# Nanobody design against a Bacillaceae serine aminopeptidase S33 domain-containing protein

A phenylalanine on a β-strand, flanked by a glutamate and a lysine, marked this site on the target, a serine aminopeptidase S33 domain-containing protein from Bacillaceae. All structures and binding outcomes here were computed, and none was measured.

Target sequence, possibly a single domain: MHIRPAKELFLKGNDKGILLLHSYTSHTRDMKKLAEYLNKQIDCTCYVPLFNGHGEQSESLLTTTIHDWWKDVQEAYDFLQTQGVKKISVIGLSVGGIFTLKLAQEKPIDRLIVMSVPKDRTP

Starting nanobody: QVQLQESGGGLVQAGGSLRLSCAASGRTDRLVLMGWFRQAPGKEREFVAAISWDLNRIKYVDSVKGRFTISRDNSKNTVYLEMNSLKPEDTAVYYCGADEIYVTGATEEEDYDYWGQGTQVTVSS

Computed backbone of the complex, before any changes:
């Protein structure tokens, strides 16, 4: 399995926020296409956080823990709240889907969509 | 649409300073990213610096770190590039870019949909 760095994305829109959480192996291009589509079609404010260690730093991912990633998710939710949104919906892919479910237990979420969650990580 | 207008270029001796400005006009409320690139004669356009103030992200190419500072005004419509300790190799046309999507690093031309016409910076030895 190859380490694939994810990328942070942000698009301004209306007062409907969408937080897109993707996993360690997600392709940034697919998240960019989805974020652009949502922003264009329903004018929502979209944010895709960069999980700690997913950047352009090749060694960082090997030292990052799941706890650091959870912190990144919480900070991403809080960031999106600072953007003037009234409601936050979350779309989670694979590991991001697990974080989506966990986030829903702790924070207000308008709608959630969970996709392609691995069987060994499904709550 | 968005229009970008660079200003502040000119001729300066090595070791000198210049401040470039990039003013954005038009539909600017959705801009999240602005940056500076430069192109020397016969070379490809290269990344210099980028800023996304909503995310508190600033990036510089290594060759300008400590010498150049990117910043913006309170209105979010104008971005500056303060260039200090200028060297002859900094001679180039400097272009302002902007985009409605922030992507990590924002160091590629493809990350920017809007471009200015450029301003010439010439550093003499």

Numbering runs sequentially along each chain, not by an antibody scheme. In the starting model, the binder's CDR3 loop made backbone hydrogen bonds to target Glu8 and Phe10. CDR1 lay against target Phe10, Lys12, Gly13 and Asp43, while CDR2 reached across Phe10 to Tyr47 and Phe79.

## 1. Binder positions 30, 31 and 57

Carrying arginine 30 to tyrosine, leucine 31 to tryptophan and arginine 57 to lysine, the binder was predicted to bind far worse than the start. In CDR1, Arg30 had formed a salt bridge with target Asp43, and Leu31 had grazed target Lys12. In CDR2, Arg57 had paired with target Glu8. The mutant could not be placed reliably, so the loss of Arg30's charge was only one possible cause.

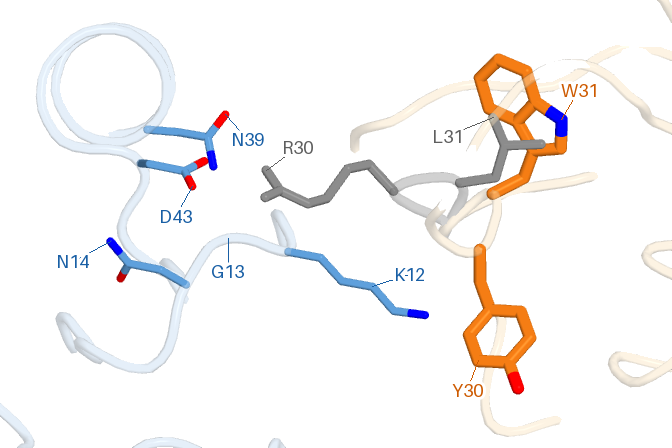
Arginine 30 to tyrosine and leucine 31 to tryptophan on the earlier pose, with old side chains gray, new ones orange, and target residues including Lys12 and Asp43 blue. Throughout, dashed lines are the polar contacts of just the one model drawn; the text counts only contacts that most of the models share.

## 2. Binder position 30

Checked in silico, arginine 30 to leucine looked like a major downgrade, with no dependable pose. Arginine had rested against target Lys12 and Gly13 while reaching Asp43. Leucine offered a nonpolar surface but neither the length nor the charge, suggesting that one or both mattered.

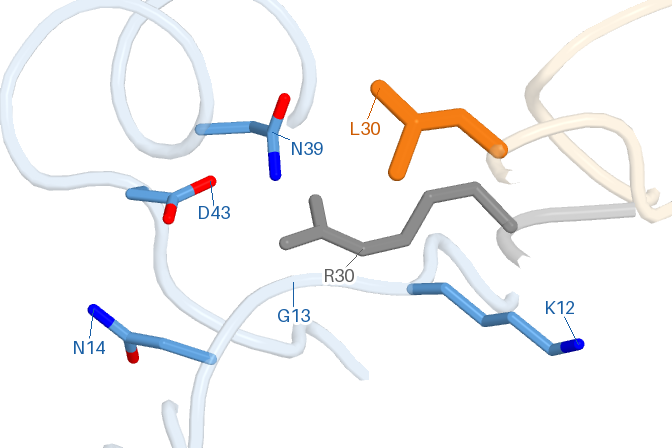
Arginine 30 to leucine beside target Lys12, Gly13 and Asp43.

## 3. Binder positions 29, 31 and 54

With aspartate 29 to glutamate, leucine 31 to isoleucine and aspartate 54 to glycine, predicted binding weakened sharply. The CDR1 mutations were conservative, at residues that only brushed target Lys12. Asp54 in CDR2 had leaned on target Phe10 and paired with Lys12. Removing its side chain seemed the likeliest cause, though the mutant's placement was too uncertain to tell.

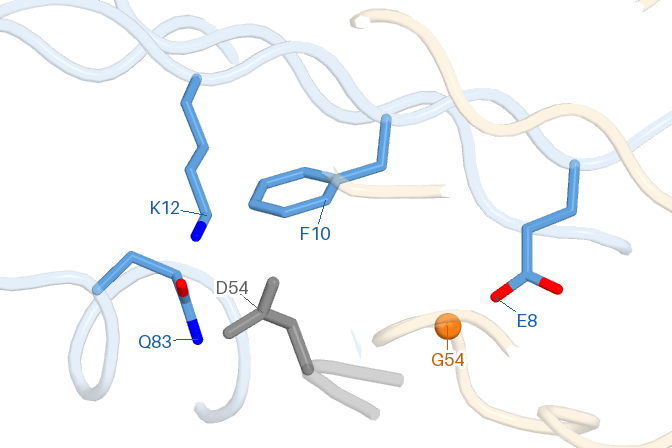
Aspartate 54 to glycine on the earlier pose, near target Phe10 and Lys12.

## 4. Binder positions 55 and 57

Introduced into the starting design, leucine 55 to serine and arginine 57 to lysine produced a large loss in predicted binding. Leu55 had nestled among target Glu8, Phe10, Tyr47 and Phe79, a largely aromatic patch that small, polar serine would cover poorly. Lysine kept Arg57's charge but perhaps not its fit to target Glu8. No trustworthy complex emerged, and the two effects were not separated.

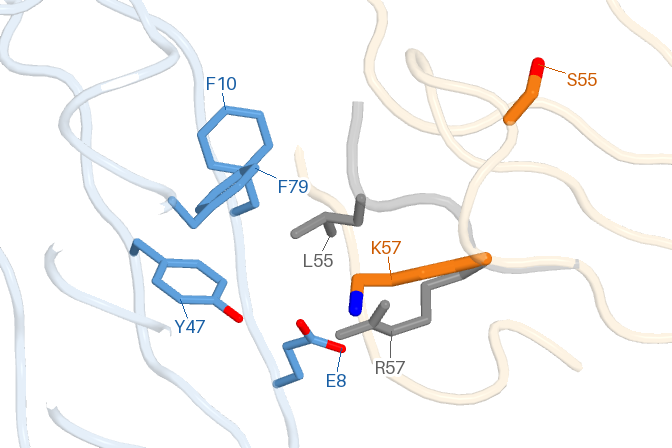
Leucine 55 to serine and arginine 57 to lysine on the earlier pose, with target Glu8, Phe10, Tyr47 and Phe79.

## 5. Binder positions 101 and 103

Carrying isoleucine 101 to aspartate and valine 103 to leucine, the binder was expected to bind much worse, and its pose was unresolved. In CDR3, Ile101 had lain against target Leu11, Lys32 and Glu36, and Val103 against target Lys7 and Leu9. Aspartate plausibly sacrificed nonpolar contact and repelled Glu36, although the leucine may also have contributed.

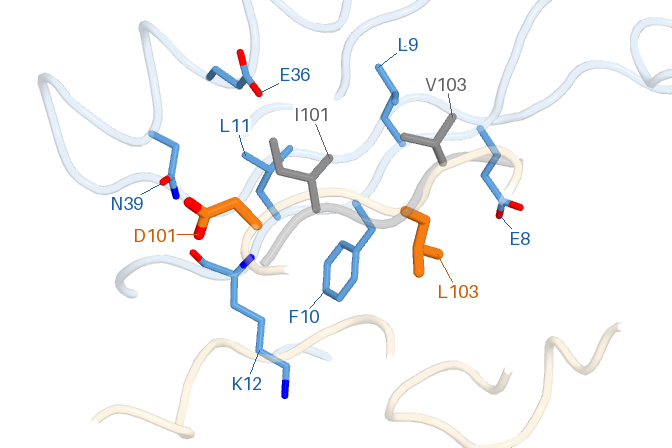
Isoleucine 101 to aspartate and valine 103 to leucine on the earlier pose, near target Leu9, Leu11 and Glu36.

## 6. Binder positions 31 and 54

In silico, leucine 31 to phenylalanine with aspartate 54 to glycine looked like a steep downgrade. As in mutant 3, no reliable pose emerged. Glycine may have removed support from target Phe10 or loosened CDR2, but both mutants also changed the lightly engaged Leu31, so its effect was not isolated.

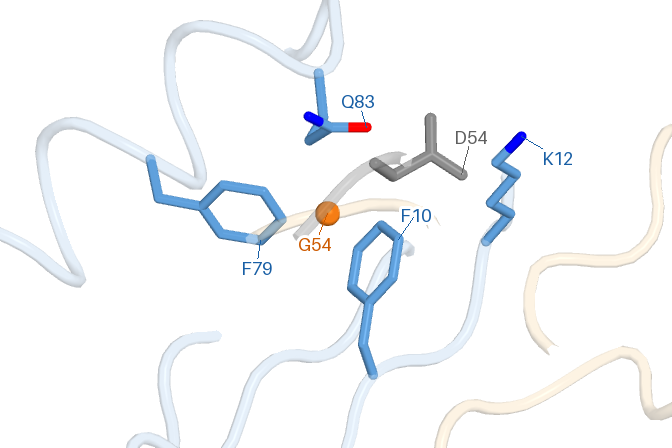
Aspartate 54 to glycine on the earlier pose, with target Phe10, Lys12, Phe79 and Gln83.

## 7. Binder positions 54 and 104

With aspartate 54 to serine and threonine 104 to isoleucine, modelled binding fell steeply. Thr104 in CDR3 had touched target Lys7 and hydrogen-bonded to the backbone of Glu8 through both its main chain and its side chain. Isoleucine lacked the hydroxyl, while serine at 54 offered target Phe10 less surface. Either could explain the loss, as the new contacts were unresolved.

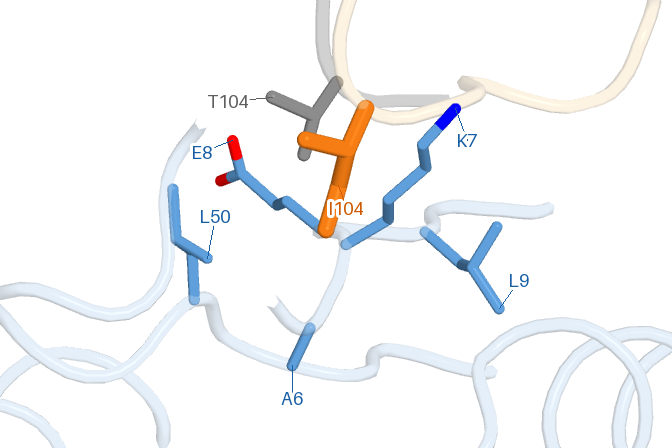
Threonine 104 to isoleucine on the earlier pose, beside target Lys7 and Glu8.

## 8. Binder positions 59, 102 and 104

Introduced together, lysine 59 to arginine, tyrosine 102 to arginine and threonine 104 to glutamate produced a heavy loss in computed binding and no credible pose. Lys59 in CDR2 had made no lasting contact. Tyr102 in CDR3 had covered target Glu8 and bonded backbone to backbone with Phe10. Losing its ring may have hurt, as may swapping Thr104's hydroxyl for a negative charge near target Glu8.

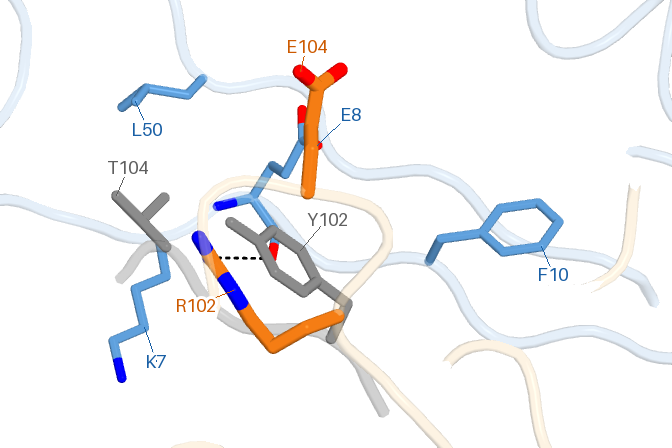
Tyrosine 102 to arginine and threonine 104 to glutamate near target Lys7, Glu8 and Phe10.

## 9. Binder position 101

Carrying isoleucine 101 to arginine alone, the binder was predicted to bind far worse and could not be positioned with confidence. Arginine might have paired with target Glu36, yet mutants with either charge here had now fared badly. Compact nonpolar contact with target Leu11 probably mattered more than charge.

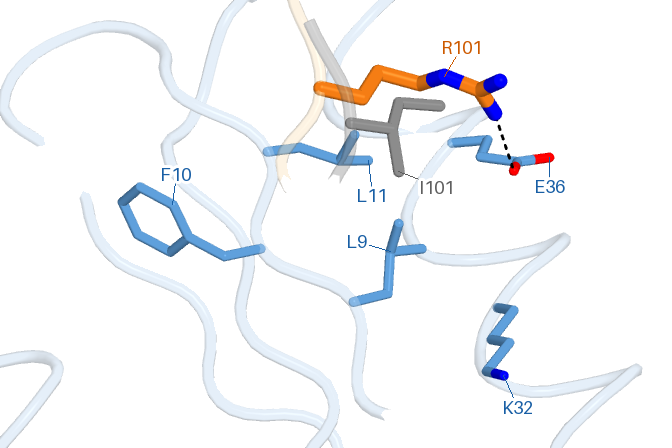
Isoleucine 101 to arginine among target Leu11, Lys32 and Glu36.

## 10. Binder positions 30, 101 and 103

Checked computationally, arginine 30 to glutamine, isoleucine 101 to histidine and valine 103 to tryptophan looked like a severe downgrade. Glutamine could not form the salt bridge to target Asp43, histidine brought polarity toward target Leu11, and tryptophan may have crowded target Lys7 and Leu9. The pose was uncertain, and no single mutation could be blamed.

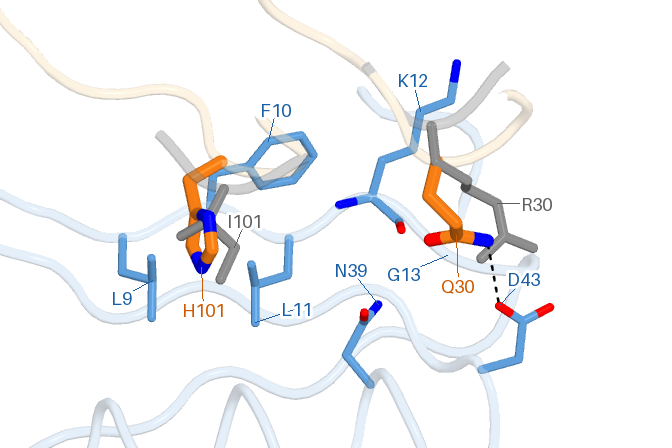
Arginine 30 to glutamine and isoleucine 101 to histidine, with target Leu11, Lys12 and Asp43.

## 11. Binder position 100

With glutamate 100 to arginine, predicted binding improved, and this mutant replaced the start as the best design so far. Both versions of this CDR3 residue only skimmed target Phe10, Leu11 and Lys12, with arginine also brushing Asn39. Elsewhere, the binder's framework Lys76 no longer sat near the like-charged target Lys12. That may have eased repulsion, but the contacts did not clearly explain the gain.

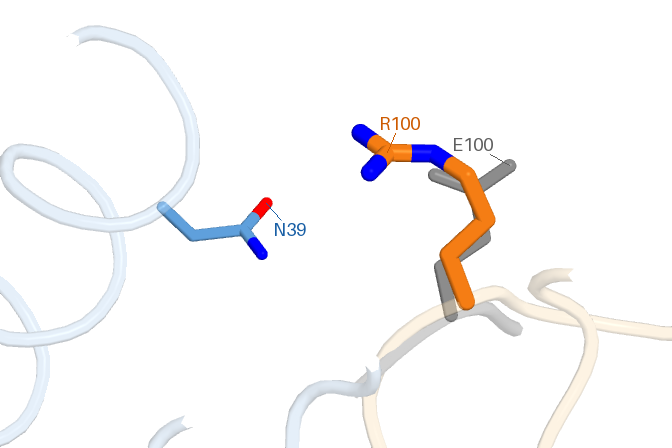
Glutamate 100 to arginine near target Asn39.

## 12. Binder positions 53, 54 and 103

Introduced into the best design so far, tryptophan 53 to leucine, aspartate 54 to asparagine and valine 103 to isoleucine produced a gain in predicted binding. All were carried forward with Arg100.

Asn54 stayed against target Phe10 and traded the Lys12 salt bridge for a hydrogen bond to target Gln83, so a negative charge appeared dispensable here. Leu53 gave up tryptophan's faint contact with target Lys12. Ile103 settled against target Lys7 and Thr28, whereas valine in the preceding model had only grazed Glu8, Leu9 and Lys32. Binder Val32 lost contact with target Lys12, and binder Leu55 with target Phe10. No mutation could be credited alone.

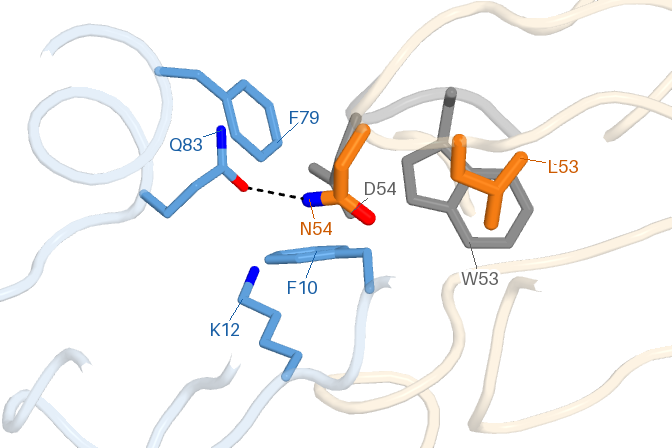
Aspartate 54 to asparagine and tryptophan 53 to leucine, with target Phe10, Lys12, Phe79 and Gln83.

## 13. Binder positions 56 and 104

Carrying asparagine 56 to proline and threonine 104 to serine, the binder was predicted to bind better than mutant 12, and both mutations were kept. Serine preserved the hydrogen bonds to the backbone of target Glu8 and rested against that residue instead of Lys7. Neither residue at 56 engaged the target steadily. Proline may have stiffened CDR2, but its share of the gain was unknown.

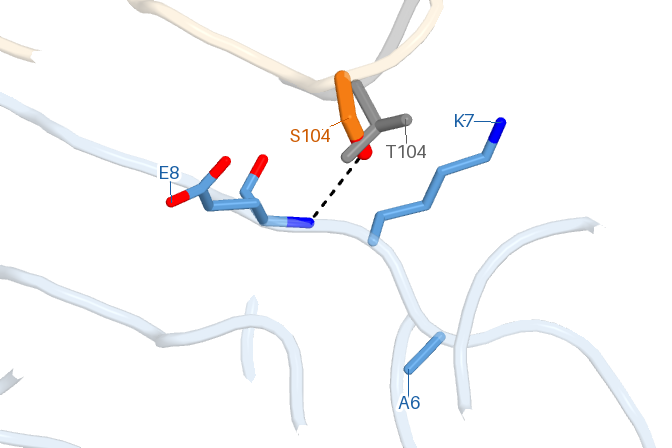
Threonine 104 to serine beside target Ala6, Lys7 and Glu8.

## 14. Binder position 103

Checked in silico, isoleucine 103 to valine looked like a wash, and isoleucine stayed. In the best design so far, it lay against target Lys7, Leu9 and Lys32, and valine lost only Lys32. The extra carbon apparently added little, hinting that mutant 12 owed its gain more to CDR2.

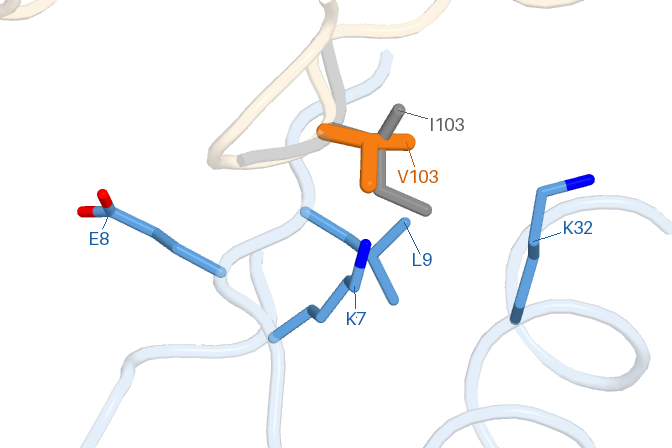
Isoleucine 103 to valine near target Lys7, Leu9 and Lys32.

## 15. Binder position 102

With tyrosine 102 to arginine, predicted binding weakened greatly relative to mutant 13, leaving no convincing pose. Tyrosine had covered target Glu8 and Phe10. Arginine could in principle keep the backbone bond to Phe10 and even attract Glu8, so the loss pointed to the packing of the aromatic ring.

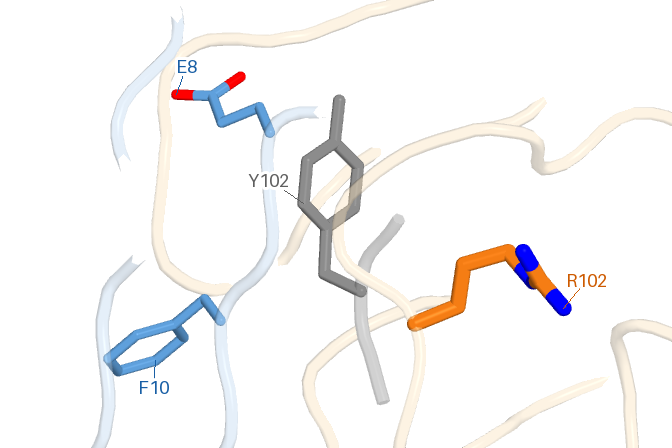
Tyrosine 102 to arginine on the earlier pose, beside target Glu8 and Phe10.

## 16. Binder positions 55 and 104

Introduced into the best design so far, leucine 55 to glutamate and serine 104 to glutamine produced a large loss in expected binding. Glutamate would put a charge where leucine had met target Tyr47 and Phe79, and glutamine was probably too long to copy serine's bond to the backbone of target Glu8. The mutant had no reliable placement, and either mutation could have been responsible.

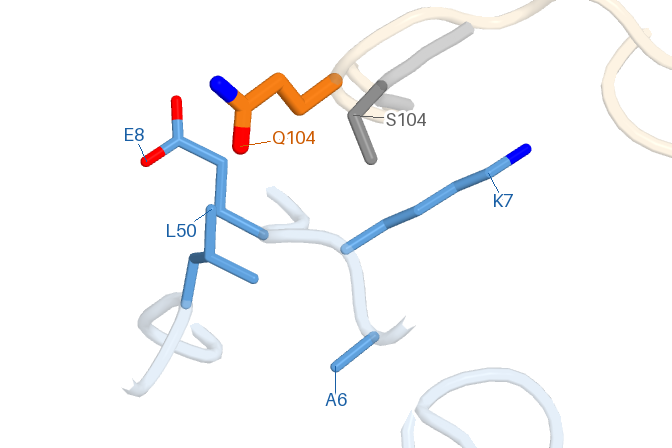
Serine 104 to glutamine near target Ala6, Lys7, Glu8 and Leu50.

## The final design and what the target favored

Mutant 13 was the best overall, with a confidently modelled interface and far better predicted binding than the start. It carried tryptophan 53 to leucine, aspartate 54 to asparagine, asparagine 56 to proline, glutamate 100 to arginine, valine 103 to isoleucine and threonine 104 to serine.

Final nanobody: QVQLQESGGGLVQAGGSLRLSCAASGRTDRLVLMGWFRQAPGKEREFVAAISLNLPRIKYVDSVKGRFTISRDNSKNTVYLEMNSLKPEDTAVYYCGADRIYISGATEEEDYDYWGQGTQVTVSS

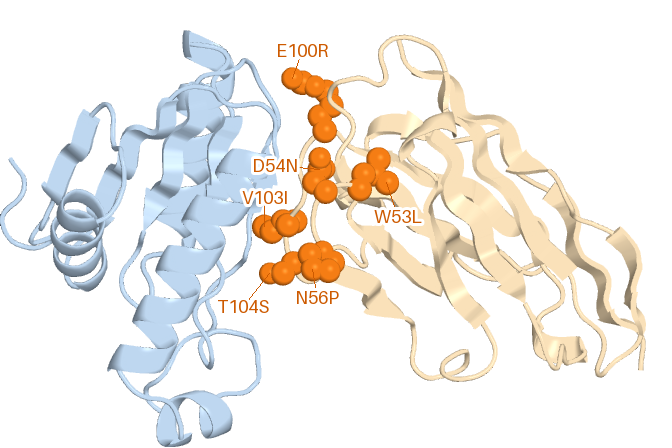
The final complex, with the target pale blue, the binder pale orange and side chains that differ from the start as orange spheres.

The predictions favored a CDR3 bonded to the target backbone at Glu8 and Phe10. Its preferred side chains were nonpolar isoleucine at 101, aromatic tyrosine at 102, valine or isoleucine at 103, and a small hydroxyl-bearing residue at 104. Arginine was preferred to glutamate at 100, for unclear reasons.

In the other loops, the models favored Arg30 paired with target Asp43, Asn54 between target Phe10 and Gln83, and Leu55 against target Tyr47 and Phe79. Val32 on target Phe10 and Arg57 on target Glu8 persisted, though neither was tested alone.

The clearest things to avoid, each predicted to be costly by itself, were leucine at binder position 30 and arginine at 101 or 102. Evidence from combined mutations also argued, less firmly, against glycine or serine at 54, polar residues at 55, leucine or tryptophan at 103, and larger side chains at 104.